# Shaping a minibinder for an Arabidopsis small heat shock protein

The target is the 15.4 kDa class V heat shock protein of Arabidopsis thaliana. Its binding site combines a helical stretch near the N-terminus with a set of strands and their neighbouring loops.

Target sequence: MDFQTIQVMPWEYVLASQSLNNYQENHVRWSQSPDSHTFSVDLPGLRKEEIKVEIEDSIYLIIRTEATPMSPPDQPLKTFKRKFRLPESIDMIGISAGYEDGVLTVIVPKRIMTRRLIDPSDVPESLQLLARAA

Starting binder, 94 residues: SPRLRRRRPRRHLLQFLKNYRKGQKRRALAALRRLEALPGLSPAARRMARLARAFARGRASEERFMVTLQRFLAAQQEADENAVEPFGKPEEEQ

Predicted complex (target, then binder):
């Protein structure tokens, strides 16, 4: 079927298809604690199985919708797809998600990083001699 | 925010469509004025607004307007879907 490029679509069809994309404009709320980042977004009226949270290339967090075999075949799935660049100090394996009351929540734990002050007096004497020669 | 810059024109264009379909031409043209007044309006969104106004005034065909509109909206959605957002930063227009 030659869709959008040849035929003039009815106004009702255009308006209905754009209402199915109104999720795409929902604000993704972000907060953080010392231990984690939390993302949440309102995605009412979906089944849990229609929501995918993915990591791409160990760099990107993708939140998207996808139809399942149980999705009603005569009703278009509301669409949402957003892509976020992950920060460097996170526990990628610990990323989790939950969907309750129409709200998706994604928790991205921070990697526990111990910052250590390097005191030049802690450096072995031979390395200290190299630093002075440099 | 680049995402808000794409979202605001879409909202006003849809308001134009809804009002024009209902025969409320004054409200439809008011939506176009709000669209045209947006700061940082992209050239594509500006061209889309000009075509919508021409259509509303009988100077452009419905077919040309609807095809162009659907292409514009699809491009905006694809840009939103492919945009990479910073993680953990608030949007500029909070």
């Amino acid at each position: 079927m030659d869709f959008q490029t040849i035929q003039v679509m009815p106004w009702e069809y255009v308006l209905a298809s754009q209402s199915l994309n109104n999720y795409q404009e929902n604000h993704v709320r972000w907060s953080q604690s010392p231990d984690s980042h939390t993302f949440s977004v309102d995605l009412p009226g979906l089944r849990k199985e229609e929501i995918k949270v993915e990591i791409e290339d160990s760099i990107y967090l993708i939140i998207r919708t996808e139809a399942t075999p149980m999705s009603p075949p005569d009703q278009p799935l509301k669409t949402f797809k957003r892509k976020f660049r992950l920060p460097e100090s996170i526990d990628m394996i610990g990323i989790s998600a939950g969907y309750e009351d129409g709200v998706l929540t994604v928790i991205v734990p921070k990697r526990i990083m111990t910052r250590r002050l390097i005191d030049p007096s802690d450096v072995p004497e031979s390395l200290q001699l190299l630093a002075r020669a440099a | 925010s680049p995402r808000l810059r794409r979202r605001r024109p879409r909202r006003h264009l849809l308001q134009f469509l809804k009002n024009y379909r209902k025969g409320q031409k004054r409200r439809a043209l008011a939506a176009l004025r709000r669209l045209e007044a947006l700061p940082g309006l992209s050239p594509a969104a500006r061209r889309m607004a000009r075509l919508a106004r021409a259509f509303a005034r009988g100077r452009a065909s419905e077919e040309r307007f609807m095809v162009t509109l659907q292409r514009f909206l699809a491009a905006q959605q694809e840009a939103d879907e492919n945009a990479v957002e910073p993680f953990g930063k608030p949007e500029e227009e909070q």

Binder helices 1, 3 and 4 gather around target W11, arginines on helix 1 face target E25, and the binder's C-terminal loop runs along the strand bearing target K83 and R85. All structures and outcomes here are computed rather than measured, so the predicted effects on binding may be mistaken.

Each variant is built from, and compared with, the incumbent, meaning the best design so far. Mutations always refer to the binder.

## The helices and the C-terminal loop

What follows from R7S/E63M/P86L, spread over helix 1, helix 4 and the loop?

Result: The modelled interface deteriorates. In the incumbent, binder R7 lies against target E25 and binder E63 against target V8. The variant cannot be placed reliably, so its contacts offer no explanation.

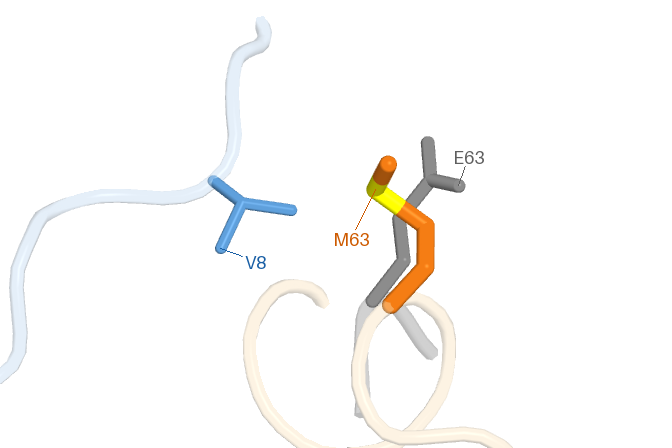
E63M near target V8, with the old binder overlaid on the new pose, the old side chain gray, the new one orange and the target blue. These views use one predicted model apiece and draw its polar contacts as dashes; the text counts only contacts that most of the models share.

How does L17M/R21K/A83E/P86E, in helix 1 and the loop, fare?

Result: The modelled interface improves, and this variant becomes the incumbent. Binder M17 keeps the leucine's contacts with target W11 and L15 and adds V14, while binder K21 retains the salt bridge to target E12. Binder E86 forms a salt bridge with target R85, which proline only grazed. Added packing and charge pairing plausibly help, though no mutation can be credited alone.

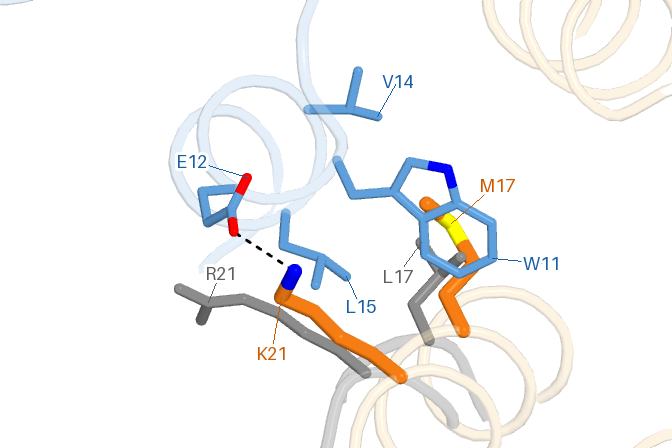
L17M and R21K beside target W11, E12, V14 and L15.

What does E62I/V84A/F87V/E91S do to helix 4 and the loop?

Result: The modelled interface deteriorates sharply, with no dependable pose. Previously, binder E62 and E91 hydrogen-bonded to target W11 and H27 respectively, while binder V84 and F87 rested on the target's strands. Losing polar partners and nonpolar bulk together may be too much, but the effects cannot be separated.

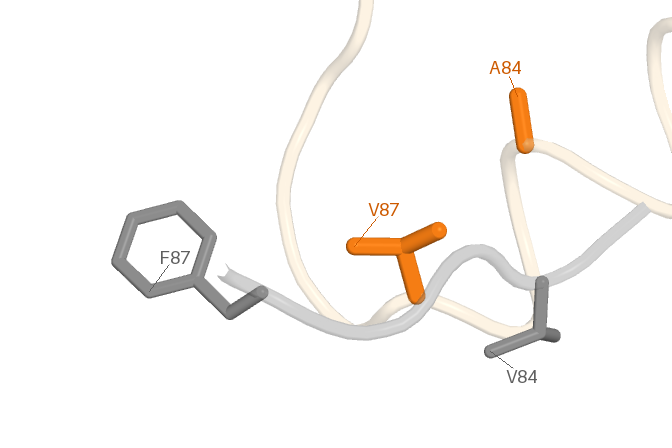
F87V and V84A, with the old binder overlaid on the new pose and no target residue near enough to draw.

Does the reversion K21R in helix 1 make a difference?

Result: The modelled interface is essentially unchanged, and lysine stays. Arginine keeps the salt bridge to target E12 and adds contact with target W11, suggesting that either positive side chain serves.

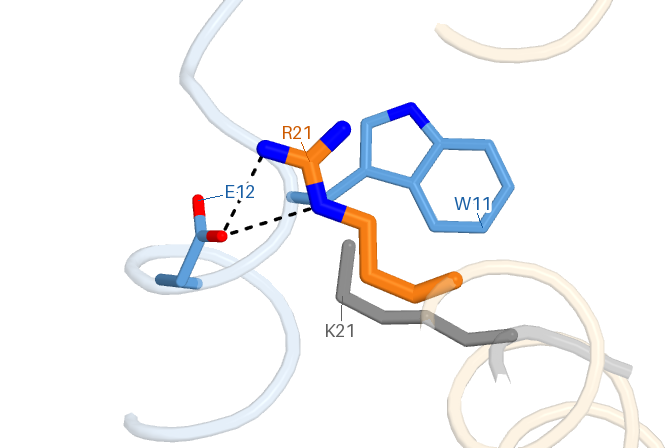
K21R with target W11 and E12.

## Helix 4 and the adjoining loop

What happens with M66F in helix 4?

Result: The modelled interface deteriorates. Like methionine, the ring meets target W11 and V14, and it also reaches M9. However, the pose shifts and binder R7 no longer rests on target E25. A rigid ring may fit here less easily than a flexible chain.

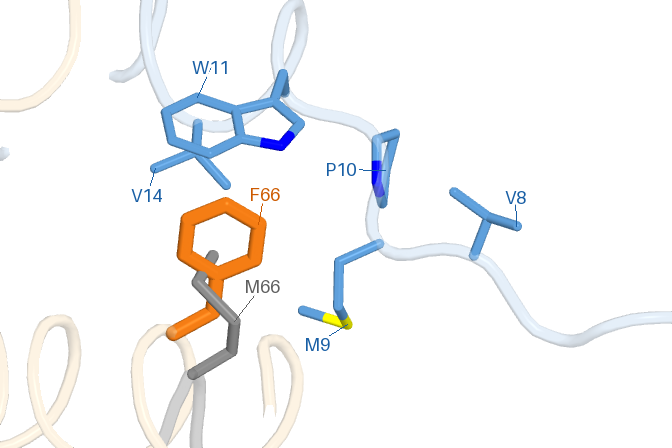
M66F among target V8, M9, P10, W11 and V14.

Where does E81L/E83Q/G88P, at the end of helix 4 and in the loop, lead?

Result: There is a slight deterioration in the modelled interface. Binder position 81 still touches target K81, and positions 83 and 88 remain peripheral. Removing negative charges near target lysines may cost something, as may the lost salt bridge between binder R10 and target E25.

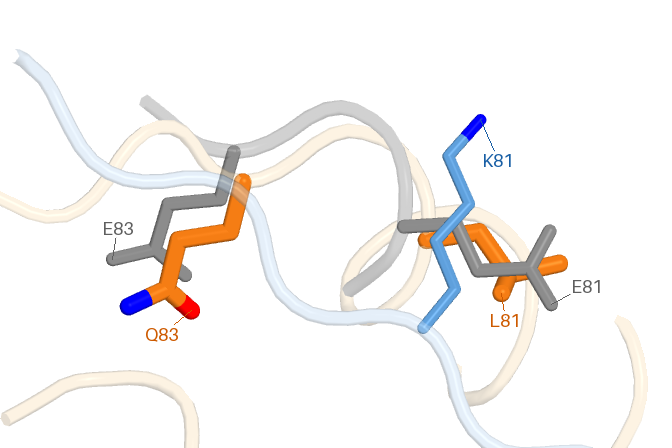
E81L and E83Q with target K81.

How does the design respond to Q70F in helix 4?

Result: Its modelled interface deteriorates. Glutamine hydrogen-bonds to the backbone of target Q7 and M9 and lies against M9 and V14. Phenylalanine cannot supply those bonds and finds no lasting contact, which probably explains the decline.

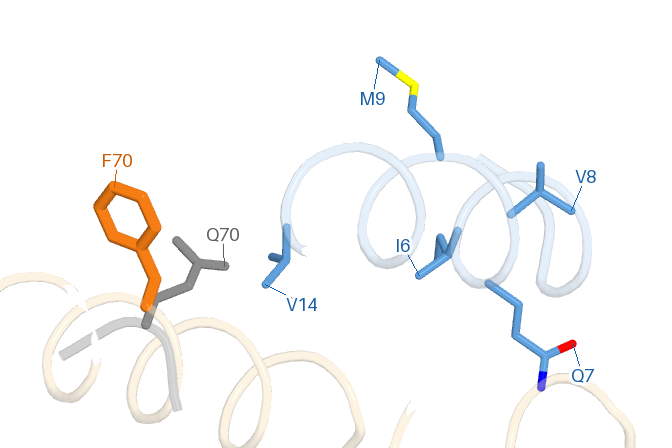
Q70F near target I6, Q7, V8, M9 and V14.

## The charged face of helix 1 and the loop

What comes of R10N/E85D/G88F, in helix 1 and the loop?

Result: The modelled interface deteriorates. Binder D85 preserves the salt bridge to target R82, and binder F88 gains packing against target W30, H37 and P87. Binder position 10, however, trades its salt bridge to target E25 for contact with target L20, and helix 1 loses packing on target L15 and Q18. These losses may outweigh the gains.

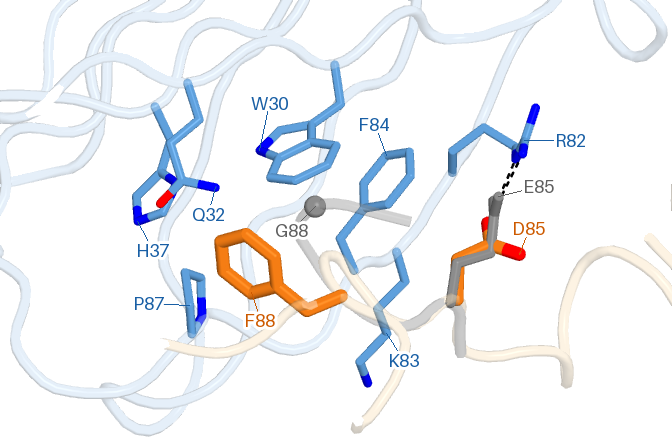
E85D and G88F with target W30, H37, R82, F84 and P87.

What is the effect of R10H alone?

Result: This mutation makes the modelled interface deteriorate. Histidine, shorter and mostly neutral, gives up the salt bridge to target E25 and only brushes target Q18. Binder R7 picks up a bridge to that glutamate, so lost charge pairing is at most a partial explanation.

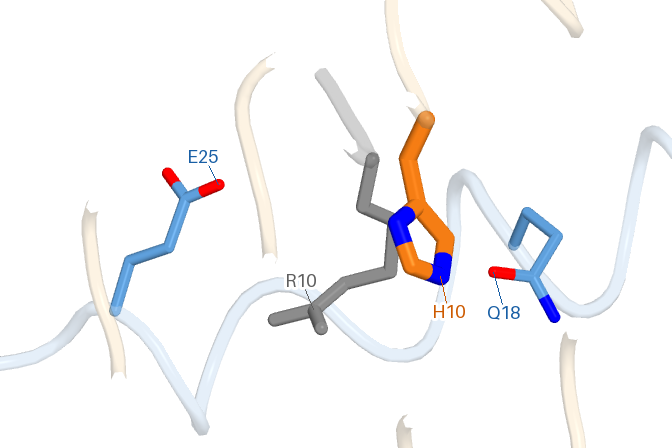
R10H with target Q18 and E25.

How does G88Y in the loop compare?

Result: The modelled interface holds about level, and the incumbent stays. Glycine skims target W30 and F39, while tyrosine skims target P87 and E88. The added ring apparently finds little to grip.

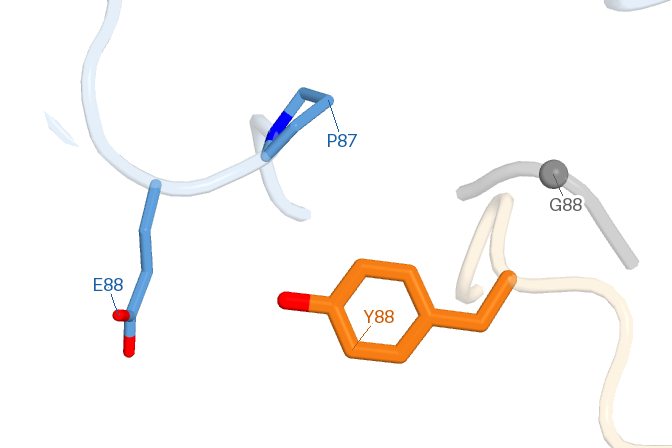
G88Y near target P87 and E88, with the old binder overlaid on the new pose.

## Helix 4 and the strand edge

What does L69V in helix 4 bring?

Result: The modelled interface improves, and V69 is carried forward. Both leucine and the smaller valine make only glancing contact with target V14, and binder M17 loses its packing there. The contacts do not explain the gain.

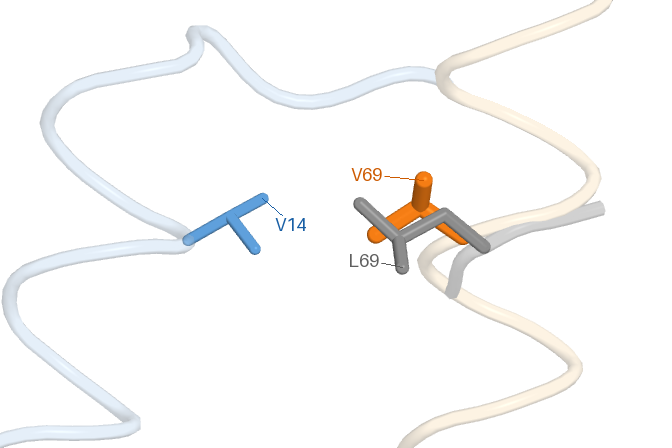
L69V beside target V14.

How does R71F/E81Q/E85Q/G88I, across helix 4 and the loop, turn out?

Result: A large deterioration of the modelled interface follows. Binder Q85 keeps its backbone pairing, but the salt bridge to target R82 becomes a hydrogen bond. Binder R11 also loses its bridge to target E25, while binder F71 and I88 scarcely engage. Poorer charge matching is a plausible cause.

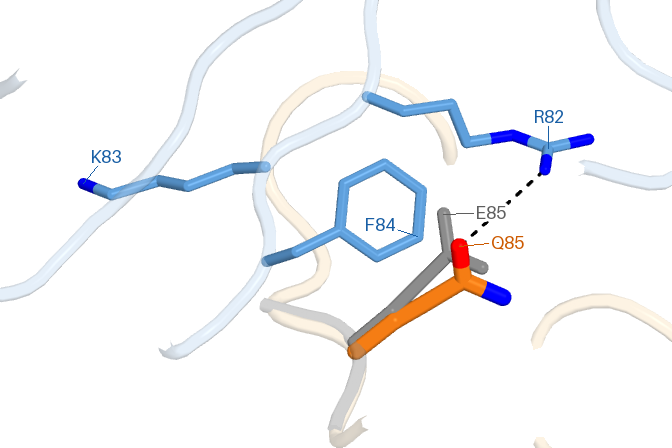
E85Q with target R82, K83 and F84.

## Helix 1 and the target's strands

What about R10Y/E83Q/E85Y/F87M, in helix 1 and the loop?

Result: The modelled interface deteriorates. Binder Y10 hydrogen-bonds to target Q18 and binder Y85 leans on target R82, but the salt bridges from both positions disappear. Binder M87 keeps much of the phenylalanine's packing. The lost charges may contribute, although this variant does not isolate them.

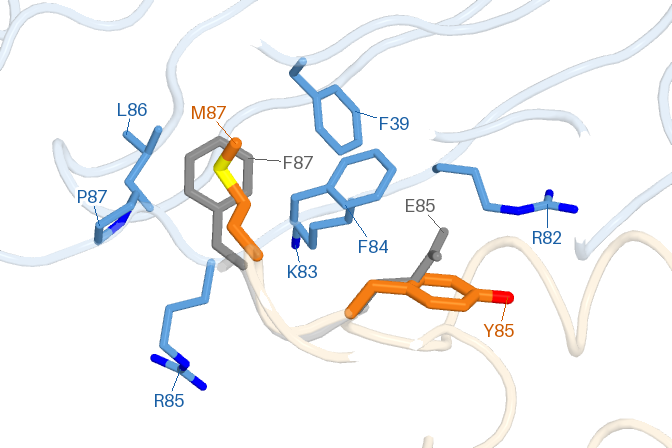
F87M and E85Y with target F39, R82, F84, L86 and P87.

What does R10H do now that the incumbent carries V69?

Result: The modelled interface stays much the same, and arginine is retained. Histidine again forfeits the bridge to target E25, but now hydrogen-bonds to target Q18, while binder E92 gains contacts with target R29 and W30. These may compensate, suggesting that the mutation's cost depends on context.

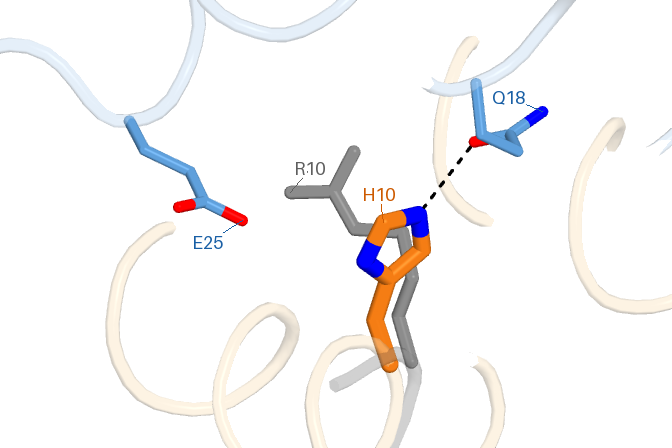
R10H alongside target Q18 and E25.

How does R11K/M17Y/E81D/F87Y, spanning helices 1 and 4 and the loop, perform?

Result: The modelled interface deteriorates severely. The pose shifts, and binder positions 10 and 11 both lose their salt bridges to target E25. Binder Y87 leaves the nonpolar patch around target F39, L61 and V108 and hydrogen-bonds to the backbone of target V28. The overall rearrangement may matter more than any one replacement.

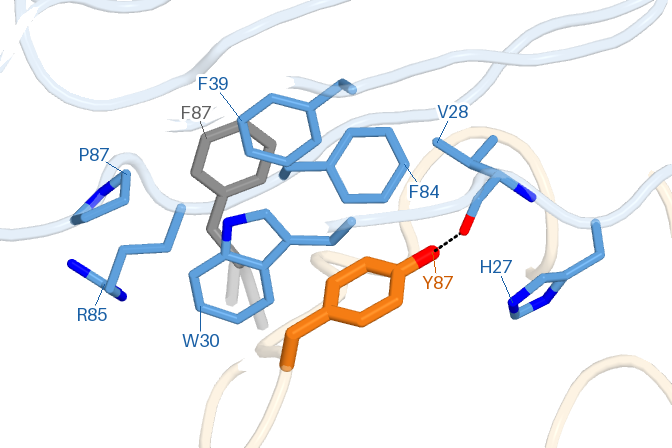
F87Y with target V28, W30, F39 and F84.

## The target's N-terminal helix and strand surface

What follows from K18L/E62M/Q70L/E86Q, in helices 1 and 4 and the loop?

Result: The modelled interface deteriorates. Each position keeps some packing, but binder M62 loses the hydrogen bond to target W11, binder L70 those to the target backbone, and binder Q86 the salt bridge to target R85. Packing alone seems a poor substitute for these polar links.

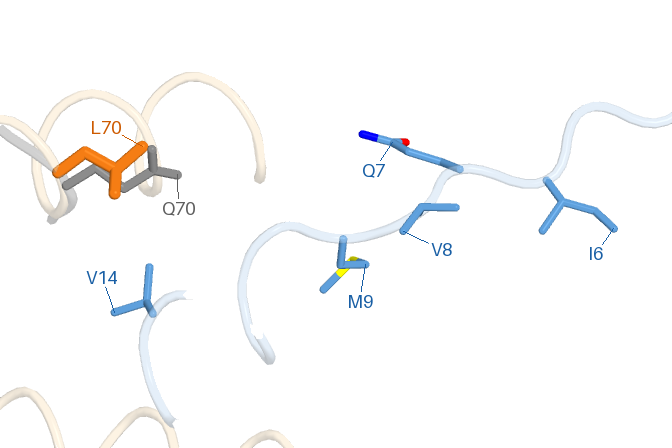
Q70L near target I6, Q7, V8, M9 and V14.

What happens with the adjacent loop mutations E86Y/F87P/G88E?

Result: The modelled interface improves slightly, making this variant the incumbent. Binder Y86 rests on target R85 without the former salt bridge. Binder P87 meets target W30 in place of the broad patch around target F39 and F84, and binder E88 stays peripheral. Proline might stiffen the loop, but the contacts do not account for the gain.

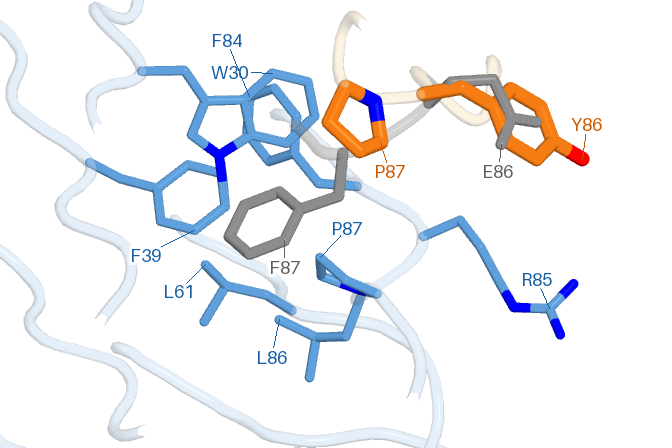
F87P and E86Y with target W30, F39, L61, F84 and R85.

## The whole interface

The best design carries L17M/R21K/L69V/A83E/P86Y/F87P/G88E relative to the start. Its modelled interface is greatly improved, although the prediction is only moderately confident.

Final sequence: SPRLRRRRPRRHLLQFMKNYKKGQKRRALAALRRLEALPGLSPAARRMARLARAFARGRASEERFMVTVQRFLAAQQEADENEVEYPEKPEEEQ

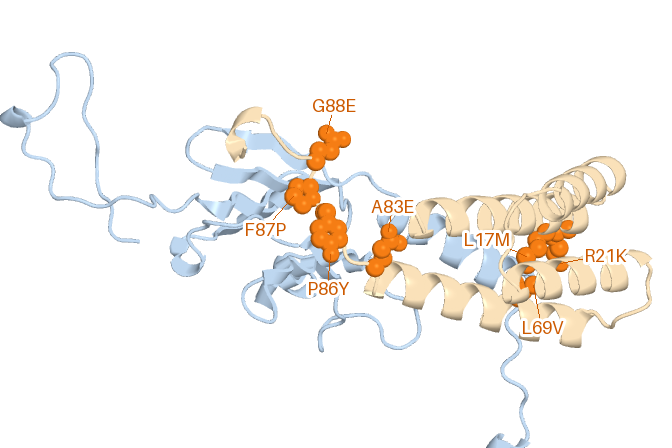
The final complex, with the target pale blue, the binder pale orange and side chains that differ from the start as orange spheres.

Around target W11, V14 and L15, the predictions favor a nonpolar surface formed by binder M17, Y20, F55, F65 and M66, with valine nearby at 69. They also favor polar partners beside it: binder E62 for the ring NH of target W11, and binder Q70 for the backbone of target M9. Either lysine or arginine suits binder position 21.

Elsewhere, the favored designs match the target's charges. Binder arginines 7, 10 and 11 face target E25, although histidine at 10 is tolerated in one background. Binder E81 sits by target K81, binder V84 packs against target Y60, and binder E85 bridges to target R82 while its backbone pairs with the strand. Binder positions 86 to 88 allow more latitude, and proline at 87 works alongside Y86 and E88.

The predictions argue most directly against phenylalanine at binder positions 66 and 70. Less certainly, since those mutations come in groups, they discourage stripping away several salt bridges or hydrogen bonds at once.